A nanobody against a bacterial GIY-YIG domain protein

The starting design is a 126-residue nanobody that lays its CDR3 loop between a strand and a helix of its target, a bacterial GIY-YIG domain-containing protein. All structures and binding effects described here, however plausible, are computed predictions rather than measurements.

Target sequence: MSWFVYIVECCDETLYCGITCDIARRLNEHNGTLSGGAKYTASRRPVRLVASAEVESRAEAARIEARIKKLPKRKKLNFIASLKQI

Starting nanobody: QVQLVESGGGLVQAGGSLRLSCAASGRTSRIQAMGWFRQAQGKEREFVATIILHVPTTYYTNSVKGRFTISRDDATNTVYLQMNSLKPEDTAIYYCAANRIFLEPRFHRSEFYDYWGQGTQVTVSS

Computed backbone of the complex, before any changes:
Amino acid sequence: MSWFVYIVECCDETLYCGITCDIARRLNEHNGTLSGGAKYTASRRPVRLVASAEVESRAEAARIEARIKKLPKRKKLNFIASLKQI
Amino acid sequence: QVQLVESGGGLVQAGGSLRLSCAASGRTSRIQAMGWFRQAQGKEREFVATIILHVPTTYYTNSVKGRFTISRDDATNTVYLQMNSLKPEDTAIYYCAANRIFLEPRFHRSEFYDYWGQGTQVTVSS
């Protein structure tokens, strides 16, 4: 099972970072075509994918997500670029 | 390791059409984006189009919008570039490229892509 870390840009230009095993499904959840999104993105629809990377496991995805959430907006996207080395 | 193989280039008259194909093989599961770049004689390689492999999102350079369409066959890991209403200025070597990361706005930069095909020549006669 593949795990992904991803970033979406919301309608207010804020960024939301998440993890999933299925990016397409998760975006539909965020945008409300499927149930199960997040409160943050539901009030800021539509959202669009601006970054993604496959990672080795759910545990690694969660660790990376936690690091990204603590970064300022401009650094969140640069951190995704660094994942090529993994 | 990923290999990209382009096909579909050739000589065509202005106003004509060509369809380029790029088949990806090897460890393709990590690829997040695939796209096309082109290089005309005496110029730097430039972005043409990219497609995101998880969502139906496509990007185009302004000079090809409305004329070129990038698409993907999900079953075969093949990406296509349908080029309509071709102009002499579209003459170039077209390269398929792929990357393990999708990242806006870096998807238009050639140095962002890890994997490249050998290129296919498109020549549009006036």

Residues are numbered sequentially along each chain, not by an antibody scheme. The nanobody's F102 and E104 form backbone hydrogen bonds with the target's strand at S52 and V50, while its I101 and L103 rest against the target helix that carries L77, I80, A81, L83 and K84. CDR1 and CDR2 cover the neighboring surface around the target's F4. Each candidate adds replacements to the template, the best design so far, and is compared with it. Replacements are always in the nanobody, and their contact partners belong to the target.

The first candidate combines H54I, L103I and D114Y. In the template, H54 lies against the target's F4 and I23, L103 touches L77 and A81, and D114 forms a salt bridge with K84. The candidate is a much poorer predicted binder. Both isoleucines keep the old contacts, and I103 adds I80, but Y114 moves to the target's Q85, and several other nanobody residues lose their contacts with K84. Disruption around that lysine is a likely cause.

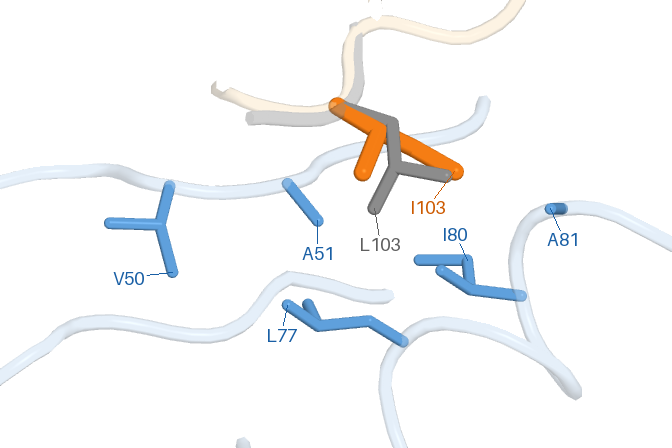
L103I beside the target's L77, I80 and A81, with the old side chain gray, the new one orange and target residues blue. Only one of the repeated predictions is pictured each time, with dashes for its possible hydrogen bonds; the discussion ignores those that don't recur across predictions.

Next come Q32S and I101W. Q32 rests on the target's F4, S52 and A53 and hydrogen-bonds to S52, while I101 fits among A53, I80, L83 and K84. The predicted effect is strongly negative, and no reliable binding arrangement emerges. Tryptophan may be too large for the space between strand and helix, and serine too short to do the glutamine's work.

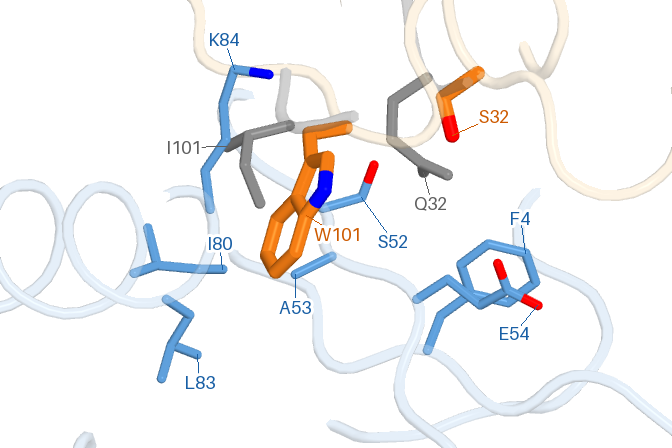
Q32S and I101W with the target's F4, S52, A53, I80, L83 and K84.

R30Y and F102L replace an arginine that grazes the target's E54 and I86 and a phenylalanine lying along L49, V50 and A51. Predicted binding is essentially unchanged, and the template stays. Y30 remains peripheral, while L102 covers L49, A51 and S52 and keeps the backbone bond, although some hydrogen bonds to K84 disappear elsewhere. An aromatic ring seems not to be essential at 102.

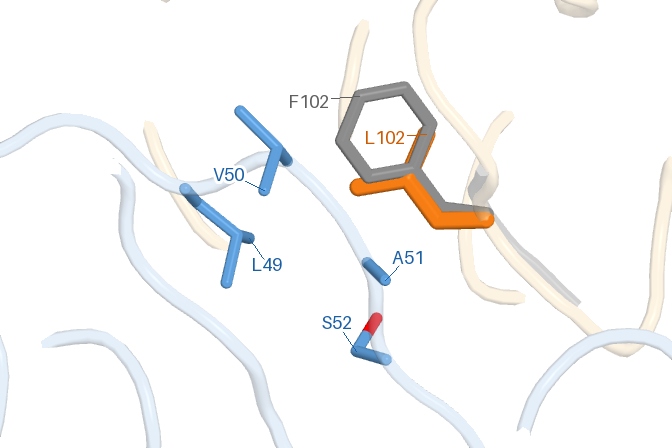
F102L along the target's L49, V50, A51 and S52.

Another candidate joins F102L to I101L and R106I. Here F102 covers the target's strand, I101 spans strand and helix, and R106 hydrogen-bonds to N78. It is predicted to bind worse. L102 still lies along the strand, but L101 gives up A53 and L83 while gaining A81, and I106 makes no lasting contact. Since F102L was tolerated before, the altered fit at 101 is a reasonable suspect, though it is not isolated.

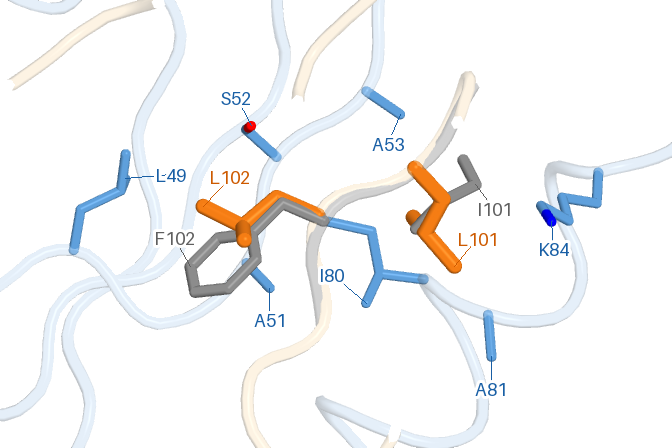
I101L and F102L with the target's L49, A51, S52, I80, A81 and K84.

R30P and F102V again replace the arginine near the target's E54 and the phenylalanine on L49 through A51. The pair is computed to be highly unfavorable. V102 keeps the backbone bond but touches only L49 and A51, and neighboring I101 loses L83. Valine may be too short to cover the strand, and proline could also constrain the shape of CDR1.

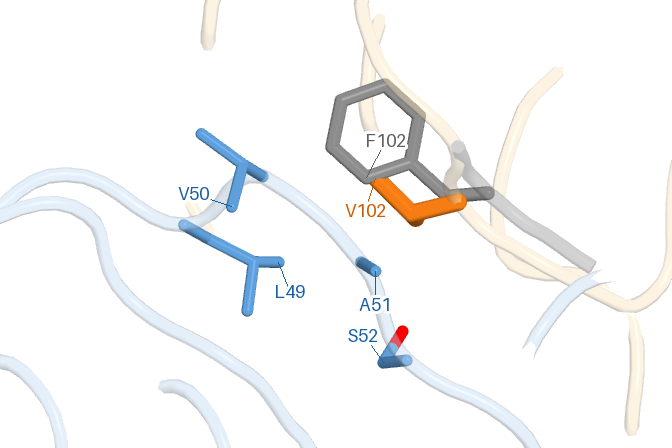
F102V against the target's L49, V50, A51 and S52.

With I101V and F102V, two adjacent side chains shrink, one wedged against the target's I80, L83 and K84, the other spread over the strand. This candidate is predicted to bind far worse, and its placement on the target is uncertain. Removing nonpolar surface from both positions probably leaves too little to seat the loop.

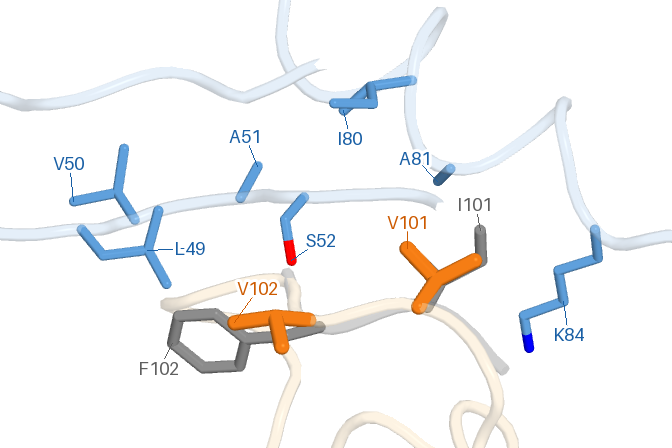
I101V and F102V with the target's L49 through S52, I80, A81 and K84.

R30S and R106L remove two arginines, the first brushing the target's E54 and I86, the second hydrogen-bonded to N78. The result is a better predicted binder and becomes the template. S30 only skims E54 and L106 has no persistent partner, so new contacts do not explain the gain. Shedding positive charge near a lysine-rich part of the target might help.

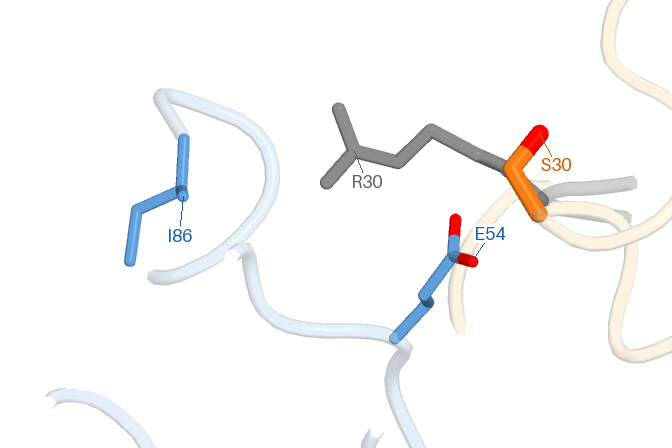
R30S near the target's E54 and I86.

On this template, S29Y and E104L replace a serine hydrogen-bonded to the target's E54 and a glutamate that pairs with R48 and lies against V50. The predicted effect is sharply negative. Y29 leans on E54, and L104 touches R48 and V50 with its backbone bond intact. Nonpolar contact apparently cannot make up for the lost hydrogen bond and salt bridge.

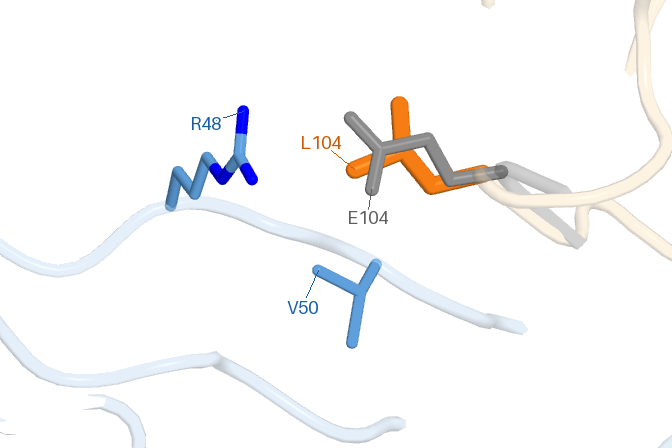
E104L beside the target's R48 and V50.

F102E and L103Y alter the residue covering the target's L49 through A51 and the one now resting on L77, I80 and A81. The candidate is a far poorer predicted binder, with no dependable docking position. Burying a carboxylate against nonpolar residues would be costly, and tyrosine may crowd the helix.

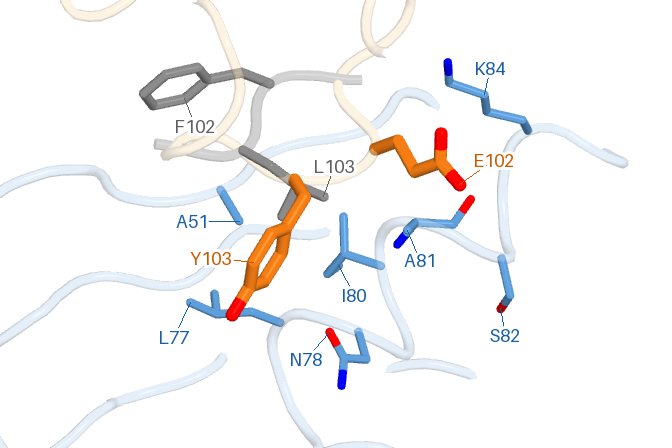
F102E and L103Y, overlaid on the earlier design's pose, with the target's A51, L77, I80 and A81.

S29A and I101E change the serine bonded to the target's E54 and the isoleucine that here touches I80, A81, L83 and K84. Together they are computed to be very unfavorable, and the model cannot place the nanobody with confidence. Despite the nearby lysine, the site around 101 is largely hydrophobic and probably resists a charge. Alanine also lacks the serine's hydroxyl.

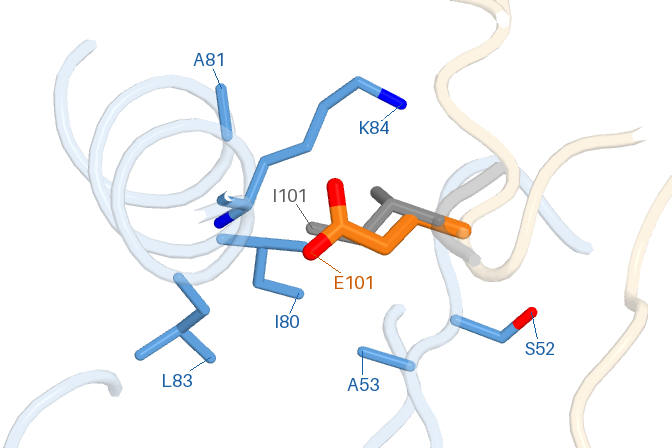
I101E among the target's A53, I80, A81, L83 and K84.

The next candidate carries R27K, F102W and E104I. R27 and E104 form salt bridges with the target's E54 and R48, respectively, and F102 covers the strand. It is predicted to bind much worse. W102 keeps the old contacts and adds a hydrogen bond to the backbone of L49, but K27 hardly reaches E54, and I104 holds only V50. Losing both salt bridges is the likeliest explanation, which leaves the merit of tryptophan unresolved.

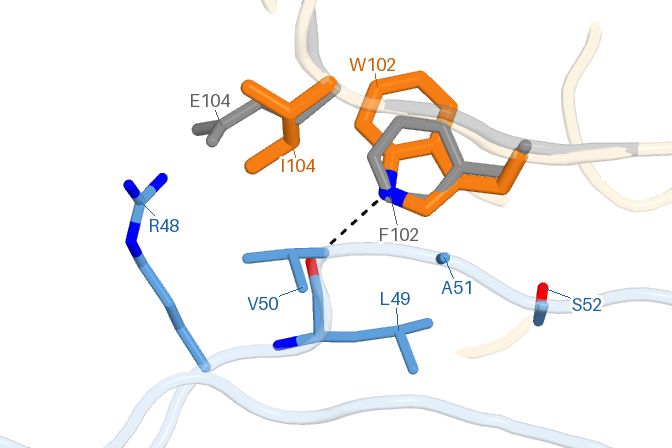
F102W and E104I along the target's R48 through S52.

S30K and H54R put positive charges in place of a serine just within reach of the target's E54 and a histidine resting on F4 and I23. The predicted effect is negative, even though K30 forms a salt bridge with the target's E56 and R54 forms one with its E54. The nanobody's Q32 loses its packing against S52, so the longer side chains may disturb the existing fit, and exposed salt bridges often repay little.

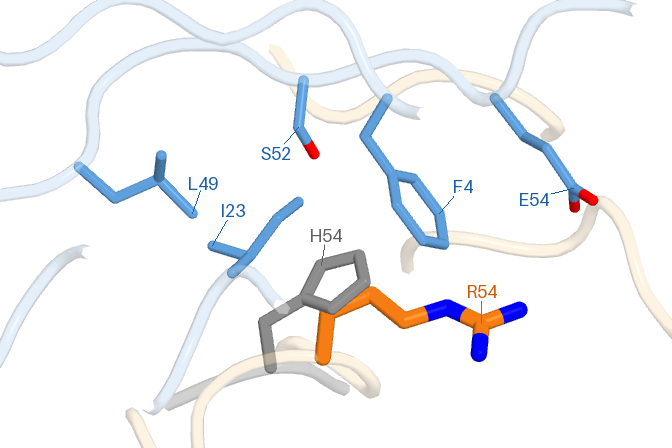
H54R with the target's F4, I23, L49, S52 and E54.

S29Y returns, now with R100D. S29 hydrogen-bonds to the target's E54, while R100 lies against K84 and bonds to its backbone. This is a much poorer predicted binder. Y29 scarcely touches E54, and D100 leaves K84 to hover near S52, A53 and E54. Two hydrogen bonds are gone, and the aspartate may be repelled by the target's glutamate.

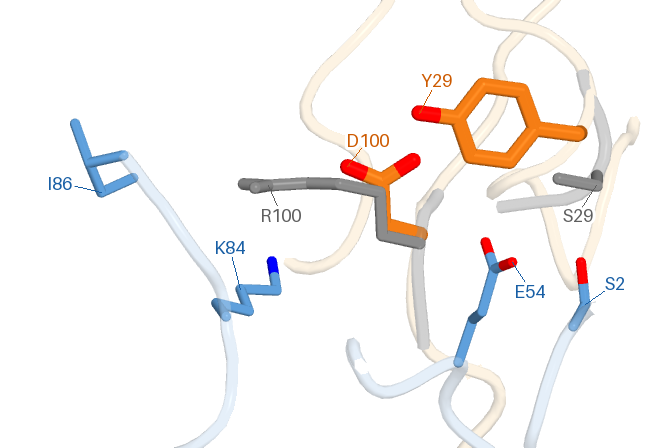
S29Y and R100D near the target's S2, E54, K84 and I86.

T57R and N99D replace a CDR2 threonine with no regular target contact and an asparagine hydrogen-bonded to K84. The pair is computed to be favorable and is carried forward. R57 reaches the backbone of the target's L49 with a hydrogen bond, despite coming close to the like-charged R48, and D99 forms a salt bridge with K84. Either new interaction could contribute.

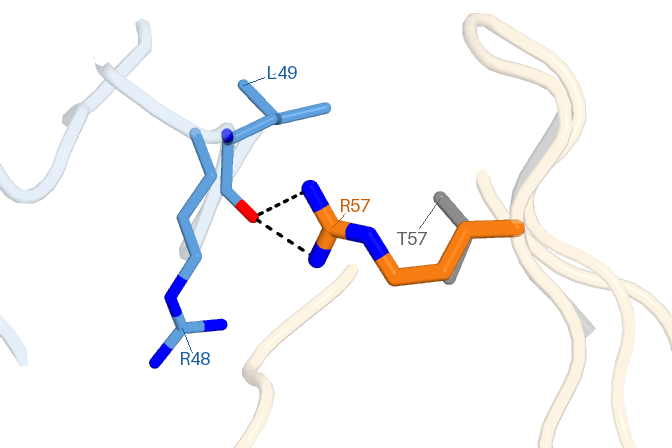
T57R beside the target's R48 and L49.

F112I and D114G change two residues that press against the target's K84, F112 also bonding to it through the backbone and D114 through a salt bridge. The candidate is predicted to bind worse. I112 keeps only the backbone bond, and G114 barely reaches the lysine. K84 loses both nonpolar cover and a countercharge, which plausibly accounts for the decline.

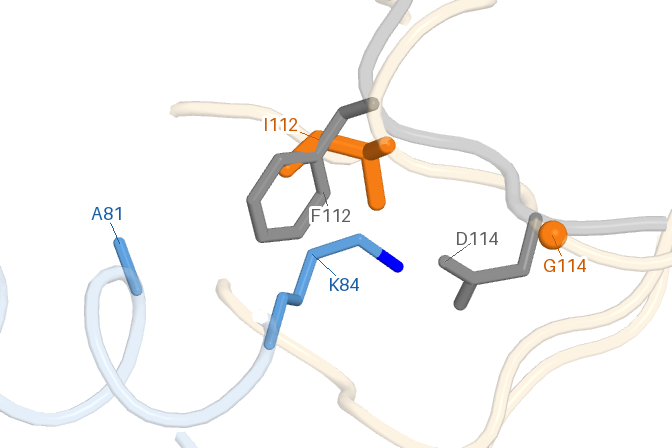
F112I and D114G near the target's A81 and K84.

F112W and Y113D replace the same phenylalanine on the target's K84 and a tyrosine that only brushes it. The predicted effect is negative. W112 keeps the backbone bond but no longer packs on the lysine, and D113 forms no salt bridge. The nanobody's P105 also loses L77 and its D114 sits less closely on K84, suggesting a shift in the loop.

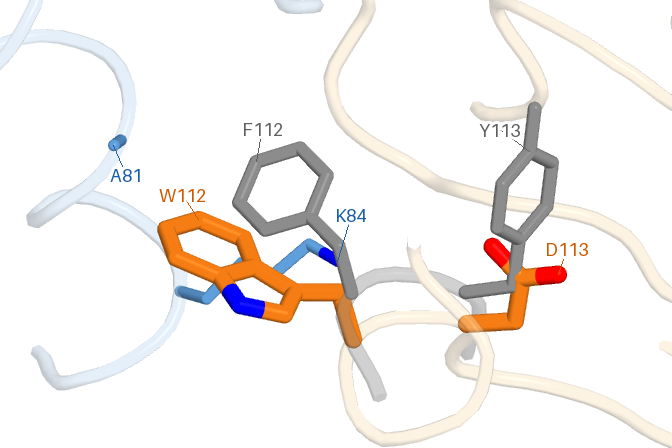
F112W and Y113D near the target's A81 and K84.

I52L, D99L and F107V change a residue that grazes the target's L49, the aspartate paired with K84, and a phenylalanine with no consistent target contact. This candidate is predicted to bind better and becomes the template. L52 still only grazes L49, and neither L99 nor V107 holds the target. The contacts do not explain the gain, which may come from how the loops pack internally. The salt bridge from position 99 appears dispensable.

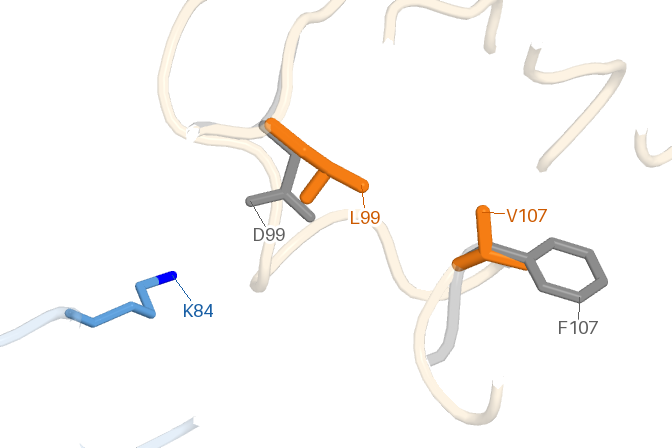
D99L and F107V with the target's K84.

That design is the best of the run and a far better predicted binder than the start, with a confidently modelled interface. Relative to the start it carries R30S, I52L, T57R, N99L, R106L and F107V.

Final nanobody: QVQLVESGGGLVQAGGSLRLSCAASGRTSSIQAMGWFRQAQGKEREFVATILLHVPRTYYTNSVKGRFTISRDDATNTVYLQMNSLKPEDTAIYYCAALRIFLEPLVHRSEFYDYWGQGTQVTVSS

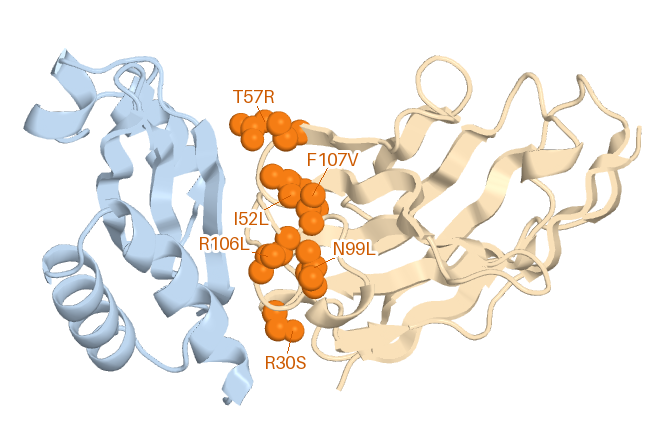
The whole final complex, with the target pale blue, the nanobody pale orange and side chains that differ from the start as orange spheres.

For this target, the predictions favor a CDR3 that pairs its backbone with the strand at V50 and S52 and presents a closely fitted hydrophobic run: isoleucine at 101 between strand and helix, phenylalanine or perhaps leucine at 102, and leucine at 103. Around that core they favor the nanobody's E104 opposite the target's R48, its R27 and S29 opposite E54, its Q32 and H54 over F4, and its F112 and D114 at K84. The gains come at the margins, including an arginine at 57 that reaches the target's backbone, though no replacement was tested alone. The models argue against charge at 101 or 102, shrinking those side chains to valine, added bulk at 101 or 103, and trading the salt bridges at 27, 104 or 114 for other contacts.